Redesigning an antibody against a phosphopantetheine attachment site

The surface this antibody covers is made from three stretches of its target: the N-terminus with the first helix, the end of a middle helix, and the last helix with the tail that follows it. Hydrophobic side chains lie there among charged ones and exposed backbone. The target is a phosphopantetheine attachment site from Eubacteriales, possibly one domain of a larger protein.

Target sequence: MEIKQVILKILSSNTEIGEKIHNIKEDESLLDYGMDSLQMMRTVVEIEKALDFKFCDEDLLTANFTSIGSILASVKSVLSDTENN

Starting antibody Fv, heavy and light variable domains: VH: QVQLQQPGAELVKPGASVKMSCKASGYTFTLNYMTWVKQRPGQGLEWIGDIYADDGKTNYNEKFKSKATLTVDTSSSTAYMQLRSLTSEDSAVYYCARTVYYGPEYGYAMGYWGQGTSVTVSS VL: DIVLTQSPVSLAVSLGQRATISCRASESLLSEDFNLLYWYQQKPGQAPKLLIYRASRLRSGIPARFSGSGSRTDFTLTIHPVEADDVATYYCQQSYKFPFTFGGGTKLEIK

Here is the predicted structure of the unmutated complex.
């Protein structure tokens, strides 16, 4: 299962967007579809649990989690980091 | 907390089959793979195969393809492995491990393990 | 199948000193930018525990005295300083190519 599919399942389960997530383009703002800051933080926590890592403080900027594309890029950035987080 | 509960021991006769469980808790079962690993006494670890908990799709080590069958029951968050036609070579500890697959670029990691089921095949 | 050869088979190290464990792969484990090599610790009577992802990334919650290095075919797990709690067998594992394989293990003891 690819990382993107894990992210989509988490967004579907933890935000009011639900199954509409499959009709949203990667560059579209999830805020426009009703995701709020609490749902965003739940999404972050669930991603960390599902992918067995932690975002560092520098990664936890709101802009990093407002679209499918930015979430995916943030995850890949953590996975690409070869130094301790 | 992620936990994987396995039965402690199974005593079986040669030629029989055994089906062992791995009950998962503390995470969303359908988001990850479950991996099975064999360890014979005093020896290293062998990868048997894995199963994606959402759709039941499996990957097997060819060495174990005729020996092991992996299944899941998503309603109980439980993975199963059945071993058939048991011989003394099958006496080992069998681990289940929750596995994150990051794709071919980032790989595959077994972050949480059960305590293992000790299978003893005796005549 | 990719063969992982660990050395030494066993070693004894004084408390506070450095332990160095080698894992050599029969073919390169480099996939794009990452070496798909993992390190596990197994204490007697326990399941293996993941320490290090992709050769060098320390798993969250693992003490910083553990570190991994190496590339392509030659990899090293370093423990410094060694503590009594580190008595275990250490395994490398590759996820570059099916079937995934483990090294034969290295037993660390305190002398």

Antibody residues carry H: for the heavy chain or L: for the light chain, and residues without a prefix belong to the target. Numbering runs sequentially along each chain and follows no antibody scheme. Every structure and outcome here is computed, and none has been confirmed by experiment.

In the starting design, CDR-H1 and CDR-H2 meet Met1, Lys9, Ile10 and Ala50. CDR-H3 reaches Lys49, Leu51, Leu79 and Ser80, while the light chain contacts Asp52, Leu79 and Ser80. Each mutant is compared with the template, meaning the best design so far.

1. H:Gly103Asp makes the antibody far less likely to bind, by the model. The glycine sits in CDR-H3 and only grazes Glu2. With aspartate there, no reliable pose emerges, so there are no new contacts to inspect. A carboxylate near Glu2 could be repelled, and the loop may also depend on glycine's small size or backbone freedom.

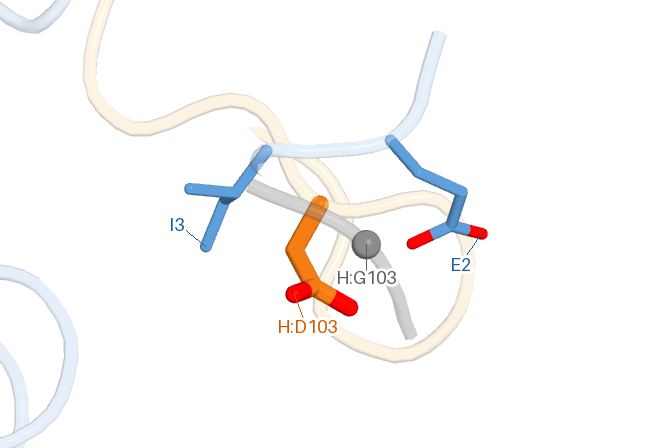
H:Gly103Asp overlaid on the starting pose near Glu2 and Ile3, with the old side chain in gray, the new one in orange and target residues in blue. In every panel, a dashed line is a polar contact in that particular model; some don't hold up in repeat predictions, and the text doesn't count them.

2. L:Arg57Lys ranks about level with the template. This CDR-L2 arginine brushes Phe53, Val78, Asp81 and Asn85, whereas the lysine hydrogen-bonds to the backbone of Val78 and Asp81. An amino group suits the carbonyls at the end of a helix, but such exposed bonds may do little more than replace bonds to water. The arginine stays.

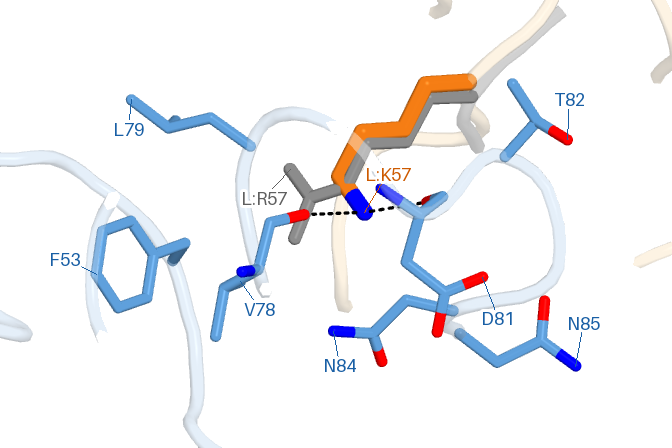
L:Arg57Lys with Phe53, Val78, Asp81, Asn85 and neighboring target residues.

3. With H:Gly103Ala, the antibody is predicted to bind more weakly. The glycine's faint touch on Glu2 goes, and alanine finds no lasting contact of its own. Alanine is uncharged, so repulsion cannot be the whole story at this position. More likely, even a methyl group crowds the loop or discourages a bend that glycine adopts easily.

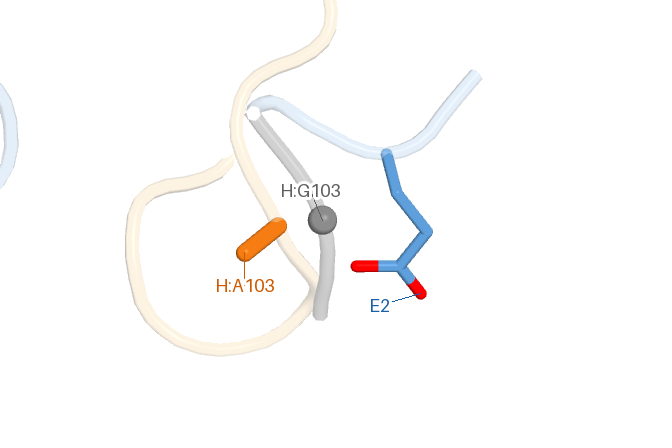
H:Gly103Ala beside target Glu2.

4. H:Tyr102Leu ranks worse than the template. The CDR-H3 tyrosine lies against Leu51 and Leu79 and hydrogen-bonds to the Leu51 backbone. Leucine keeps that packing and adds Ile3, but its side chain cannot form a hydrogen bond. Elsewhere, H:Tyr52 loses its bond to Lys9 and L:Leu58 gains a backbone hydrogen bond to Asn84. Those shifts complicate the reading, but hydrophobic contact alone does not seem to replace what tyrosine offers.

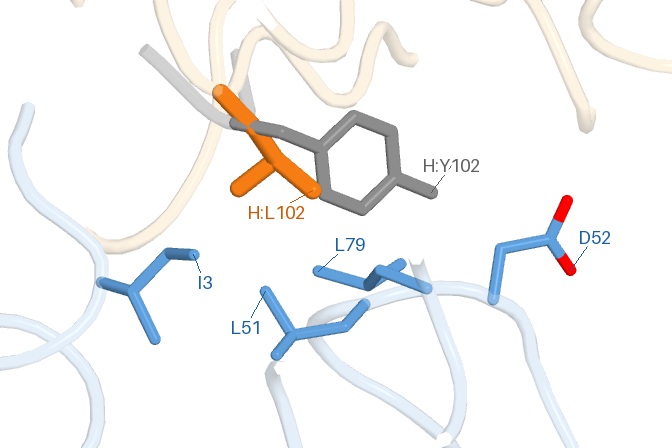
H:Tyr102Leu among target Ile3, Leu51, Asp52 and Leu79.

5. For H:Tyr106Phe, predicted binding is essentially unchanged. This CDR-H3 tyrosine rests on Leu79 and hydrogen-bonds to Ser80. Removing its hydroxyl costs that bond, but the ring now packs against Ile3 and Lys76 as well as Leu79, and H:Leu31 picks up Ala50. Either the bond is worth little or the added packing offsets it. The template keeps its tyrosine.

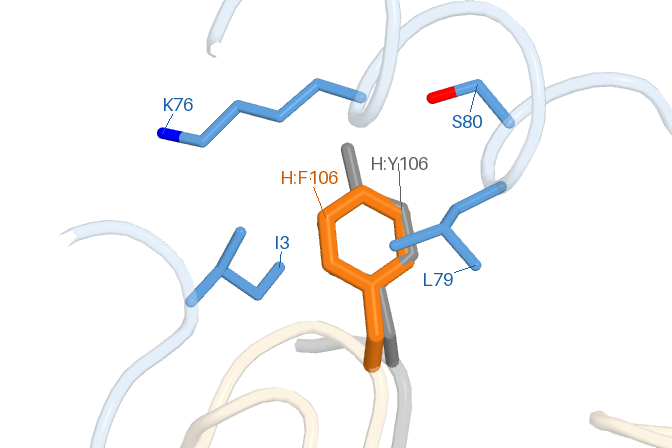
H:Tyr106Phe with target Ile3, Lys76, Leu79 and Ser80.

6. L:Ser56Asp leaves the antibody about as likely to bind as before, by the model. The CDR-L2 serine only skims Thr82, and the aspartate has no persistent partner. H:Leu31 gains packing on Ala50, while the framework residue L:Tyr53 loses its bond to the backbone of target Asp52. The position appears too peripheral for the new charge to matter, and the change is dropped.

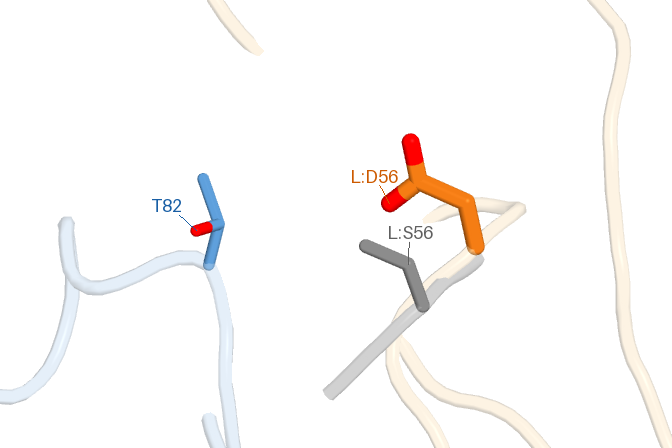
L:Ser56Asp near target Thr82.

7. H:Tyr102Lys is predicted to diminish binding sharply. The tyrosine's packing on Leu51 and Leu79 and its backbone hydrogen bond give way to a complex that cannot be placed with confidence. Lysine can donate hydrogen bonds, but it lacks a broad ring, and shedding the water around its charge to sit between leucines would probably be costly.

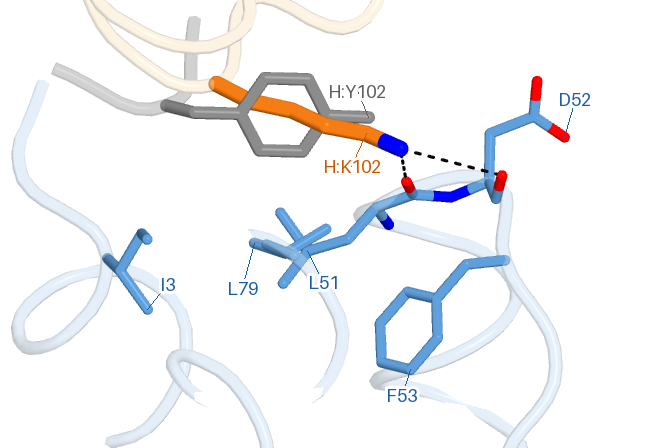
H:Tyr102Lys with target Ile3, Leu51, Asp52, Phe53 and Leu79.

8. H:Tyr52Asp is predicted to bind far more tightly. In CDR-H2, the tyrosine packs on Met1 and hydrogen-bonds to Lys9. The aspartate gives up both and bonds to the Met1 backbone, while nearby H:Asp54 gains packing on Met1. A short acidic side chain plausibly suits the start of the target chain, where a free amino terminus can carry positive charge, and removing the ring may let the loop settle closer. This mutant becomes the template.

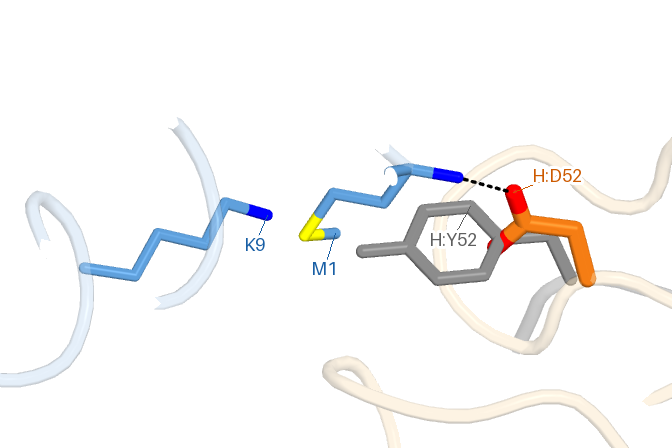
H:Tyr52Asp beside target Met1 and Lys9.

9. H:Gly103Asp, now made on the template carrying H:Asp52, ranks far worse. Here the glycine has no stable contact with the target, yet replacing it again leaves the complex without a dependable pose. Lost contacts therefore cannot explain the result. Together with the alanine mutant, it suggests that glycine matters for the shape of CDR-H3.

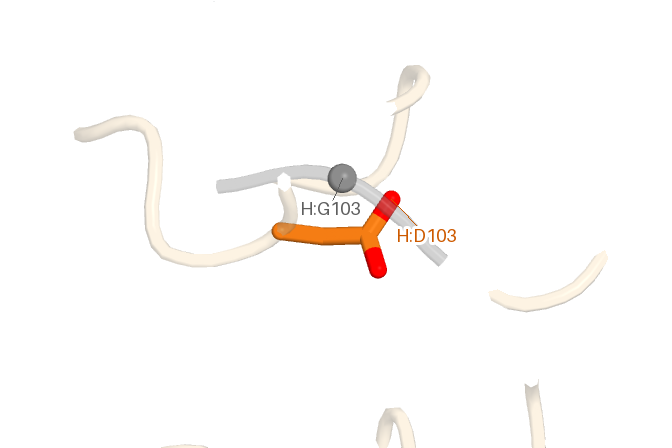
H:Gly103Asp, with no target residue close enough to be drawn.

10. H:Ala109Arg is predicted to boost binding. The CDR-H3 alanine makes no sustained contact, but arginine reaches the backbone of target Asp52 and hydrogen-bonds to it. H:Tyr102 also extends its packing to Ile3. The long side chain seems to bridge a gap that alanine leaves open, and its positive charge may suit this acidic spot, although the modelled contact is with the backbone. The change joins H:Tyr52Asp in the template.

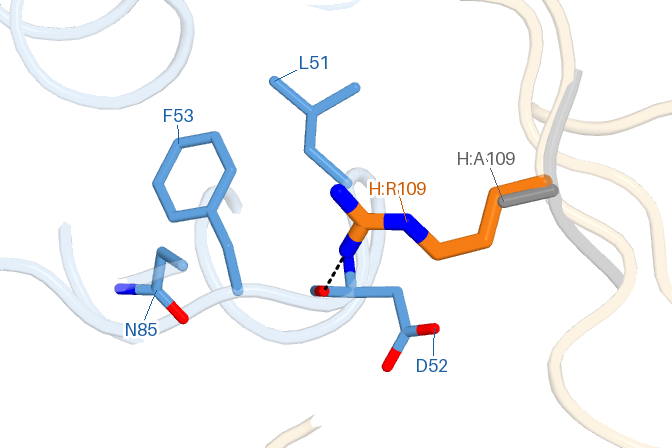
H:Ala109Arg with target Leu51, Asp52, Phe53 and Asn85.

11. L:Phe34Tyr makes no real difference to predicted binding. The CDR-L1 phenylalanine sits against Ser80, and tyrosine keeps that contact while adding a hydrogen bond to the Ser80 backbone. As with the bond from H:Tyr106, a polar contact to this residue appears to count for little, perhaps because water serves just as well. Phenylalanine is retained.

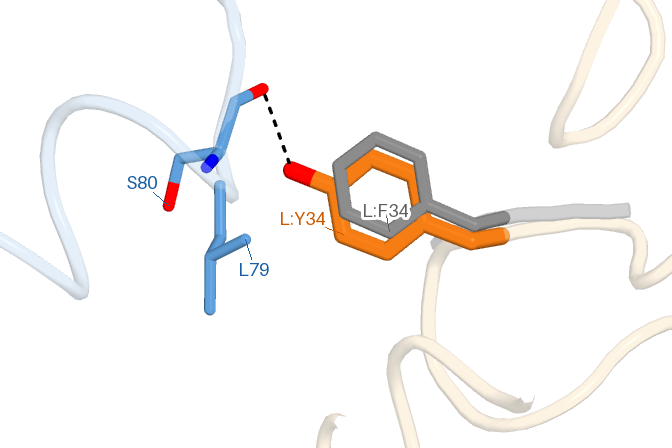
L:Phe34Tyr next to target Leu79 and Ser80.

12. With H:Thr30Met, the design ranks about the same. The CDR-H1 threonine is only just in touch with Met1, and the longer methionine packs against Lys9, whose hydrocarbon stem can accept a nonpolar neighbor. Meanwhile, H:Tyr102 loses its packing on Ile3. The gain and loss may cancel, or both may be minor, and the change is not carried forward.

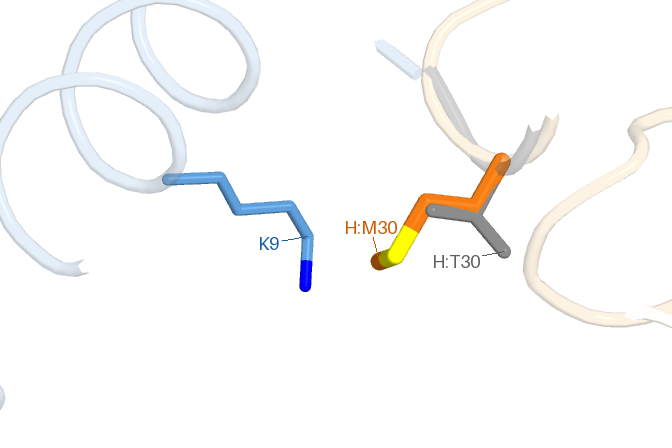
H:Thr30Met beside target Lys9.

13. L:Arg57His is predicted to bind about as tightly as the template. In the current complex, the arginine hydrogen-bonds to the Leu79 backbone and packs on Thr82. Histidine keeps the Thr82 contact and bonds to the Asp81 backbone instead. Since lysine was also neutral here, the target's tail seems able to accommodate several hydrogen-bond donors. Arginine remains in place.

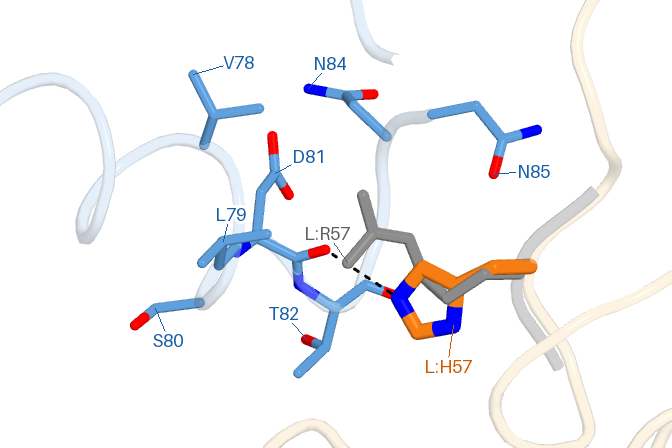
L:Arg57His along the target stretch from Val78 to Asn85.

14. The H:Tyr102Asp mutant is much less likely to bind, by the model. Tyrosine now packs on Ile3, Leu51 and Leu79 and bonds to the Leu51 backbone, and of all this the aspartate keeps only the packing on Leu79. H:Arg109 gains a bond to the Leu51 backbone and a salt bridge with target Asp52, but these do not make up the loss. With leucine worse and both charged replacements far worse, the site appears to favor a large, neutral side chain that can both pack and hydrogen-bond.

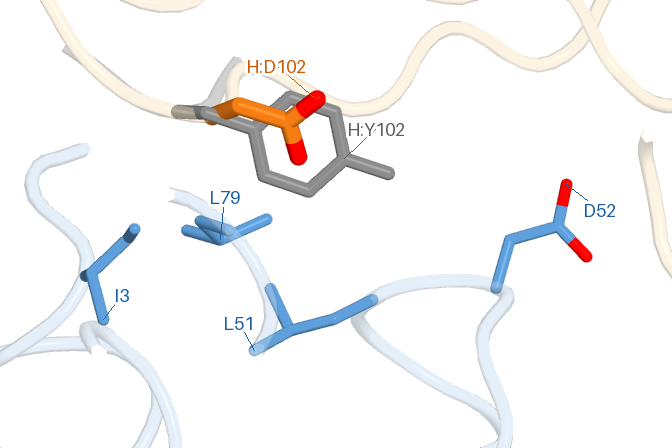
H:Tyr102Asp among target Ile3, Leu51, Asp52 and Leu79.

15. H:Gly26Pro neither raises nor lowers the ranking appreciably. This CDR-H1 glycine has a glancing contact with Lys49, and proline has no regular contact at all. Proline restricts the backbone severely, so the result suggests that, unlike H:Gly103, this glycine has little bearing on how the antibody meets the target. The template is unchanged.

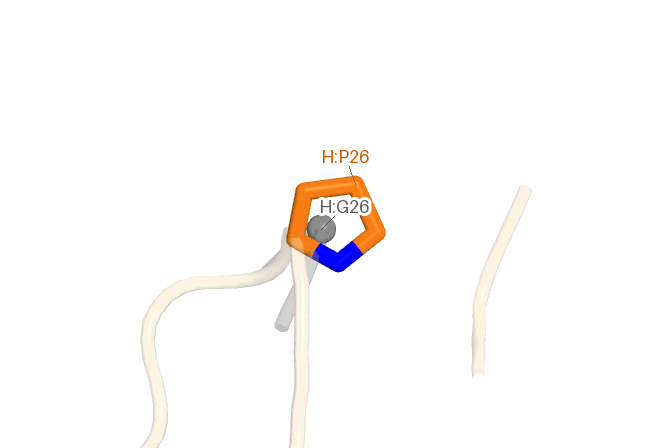
H:Gly26Pro, with no target residue near enough to appear.

16. H:Tyr101Ile is predicted to diminish binding. The CDR-H3 tyrosine lightly touches Met1, Glu2 and Ile3, and isoleucine still brushes Met1 and Ile3, while L:Arg54 gains packing on Leu79. These small differences do not explain the drop. The ring may support the loop in a way that a branched aliphatic side chain cannot, and the tyrosine is kept.

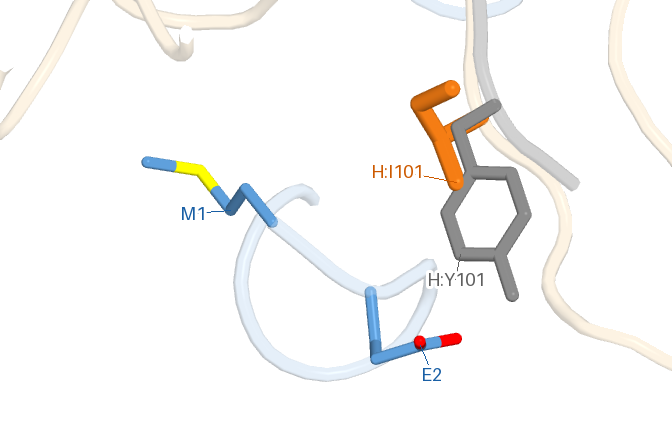
H:Tyr101Ile near target Met1 and Glu2.

The best design overall is H:Tyr52Asp/H:Ala109Arg, with the light chain unaltered. It ranks far better than the starting antibody, and its interface is predicted with confidence.

Final sequence: VH: QVQLQQPGAELVKPGASVKMSCKASGYTFTLNYMTWVKQRPGQGLEWIGDIDADDGKTNYNEKFKSKATLTVDTSSSTAYMQLRSLTSEDSAVYYCARTVYYGPEYGYRMGYWGQGTSVTVSS VL: DIVLTQSPVSLAVSLGQRATISCRASESLLSEDFNLLYWYQQKPGQAPKLLIYRASRLRSGIPARFSGSGSRTDFTLTIHPVEADDVATYYCQQSYKFPFTFGGGTKLEIK

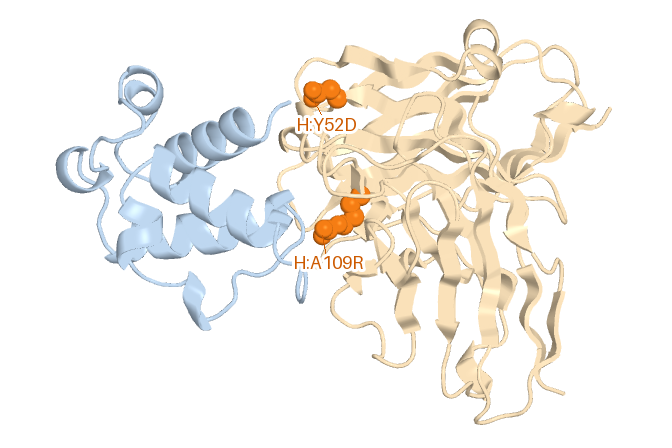
The final complex, with the target in pale blue, the antibody in pale orange and the side chains changed from the start as orange spheres.

For this target, the predictions favor a binder that covers the hydrophobic patch of Ile3, Leu51 and Leu79 and bonds to exposed backbone around it. Tyrosine at H:102 does both, with glycine at H:103 and tyrosine at H:101 apparently supporting its loop. The short, acidic aspartate is favored at H:52, facing Met1, and the long, basic arginine at H:109, reaching the backbone of target Asp52.

Other contacts hold in the final model but were never changed, so their individual worth is unknown. H:Leu31 packs on Val6, Lys9, Ile10 and Ala50, and H:Val100 on Leu51. H:Asn32, H:Tyr33, H:Arg98 and L:Arg54 bond to target backbone, and salt bridges join H:Asp54 to Lys9 and L:Arg59 to target Asp52.

The predictions are more permissive toward the target's C-terminal end, accepting either phenylalanine or tyrosine at H:106 and L:34 and several hydrogen-bond donors at L:57, with no gain from the added bonds there. They argue against alanine or aspartate at H:103, against trading the rings at H:101 and H:102 for aliphatic side chains, and strongly against placing either charge at H:102.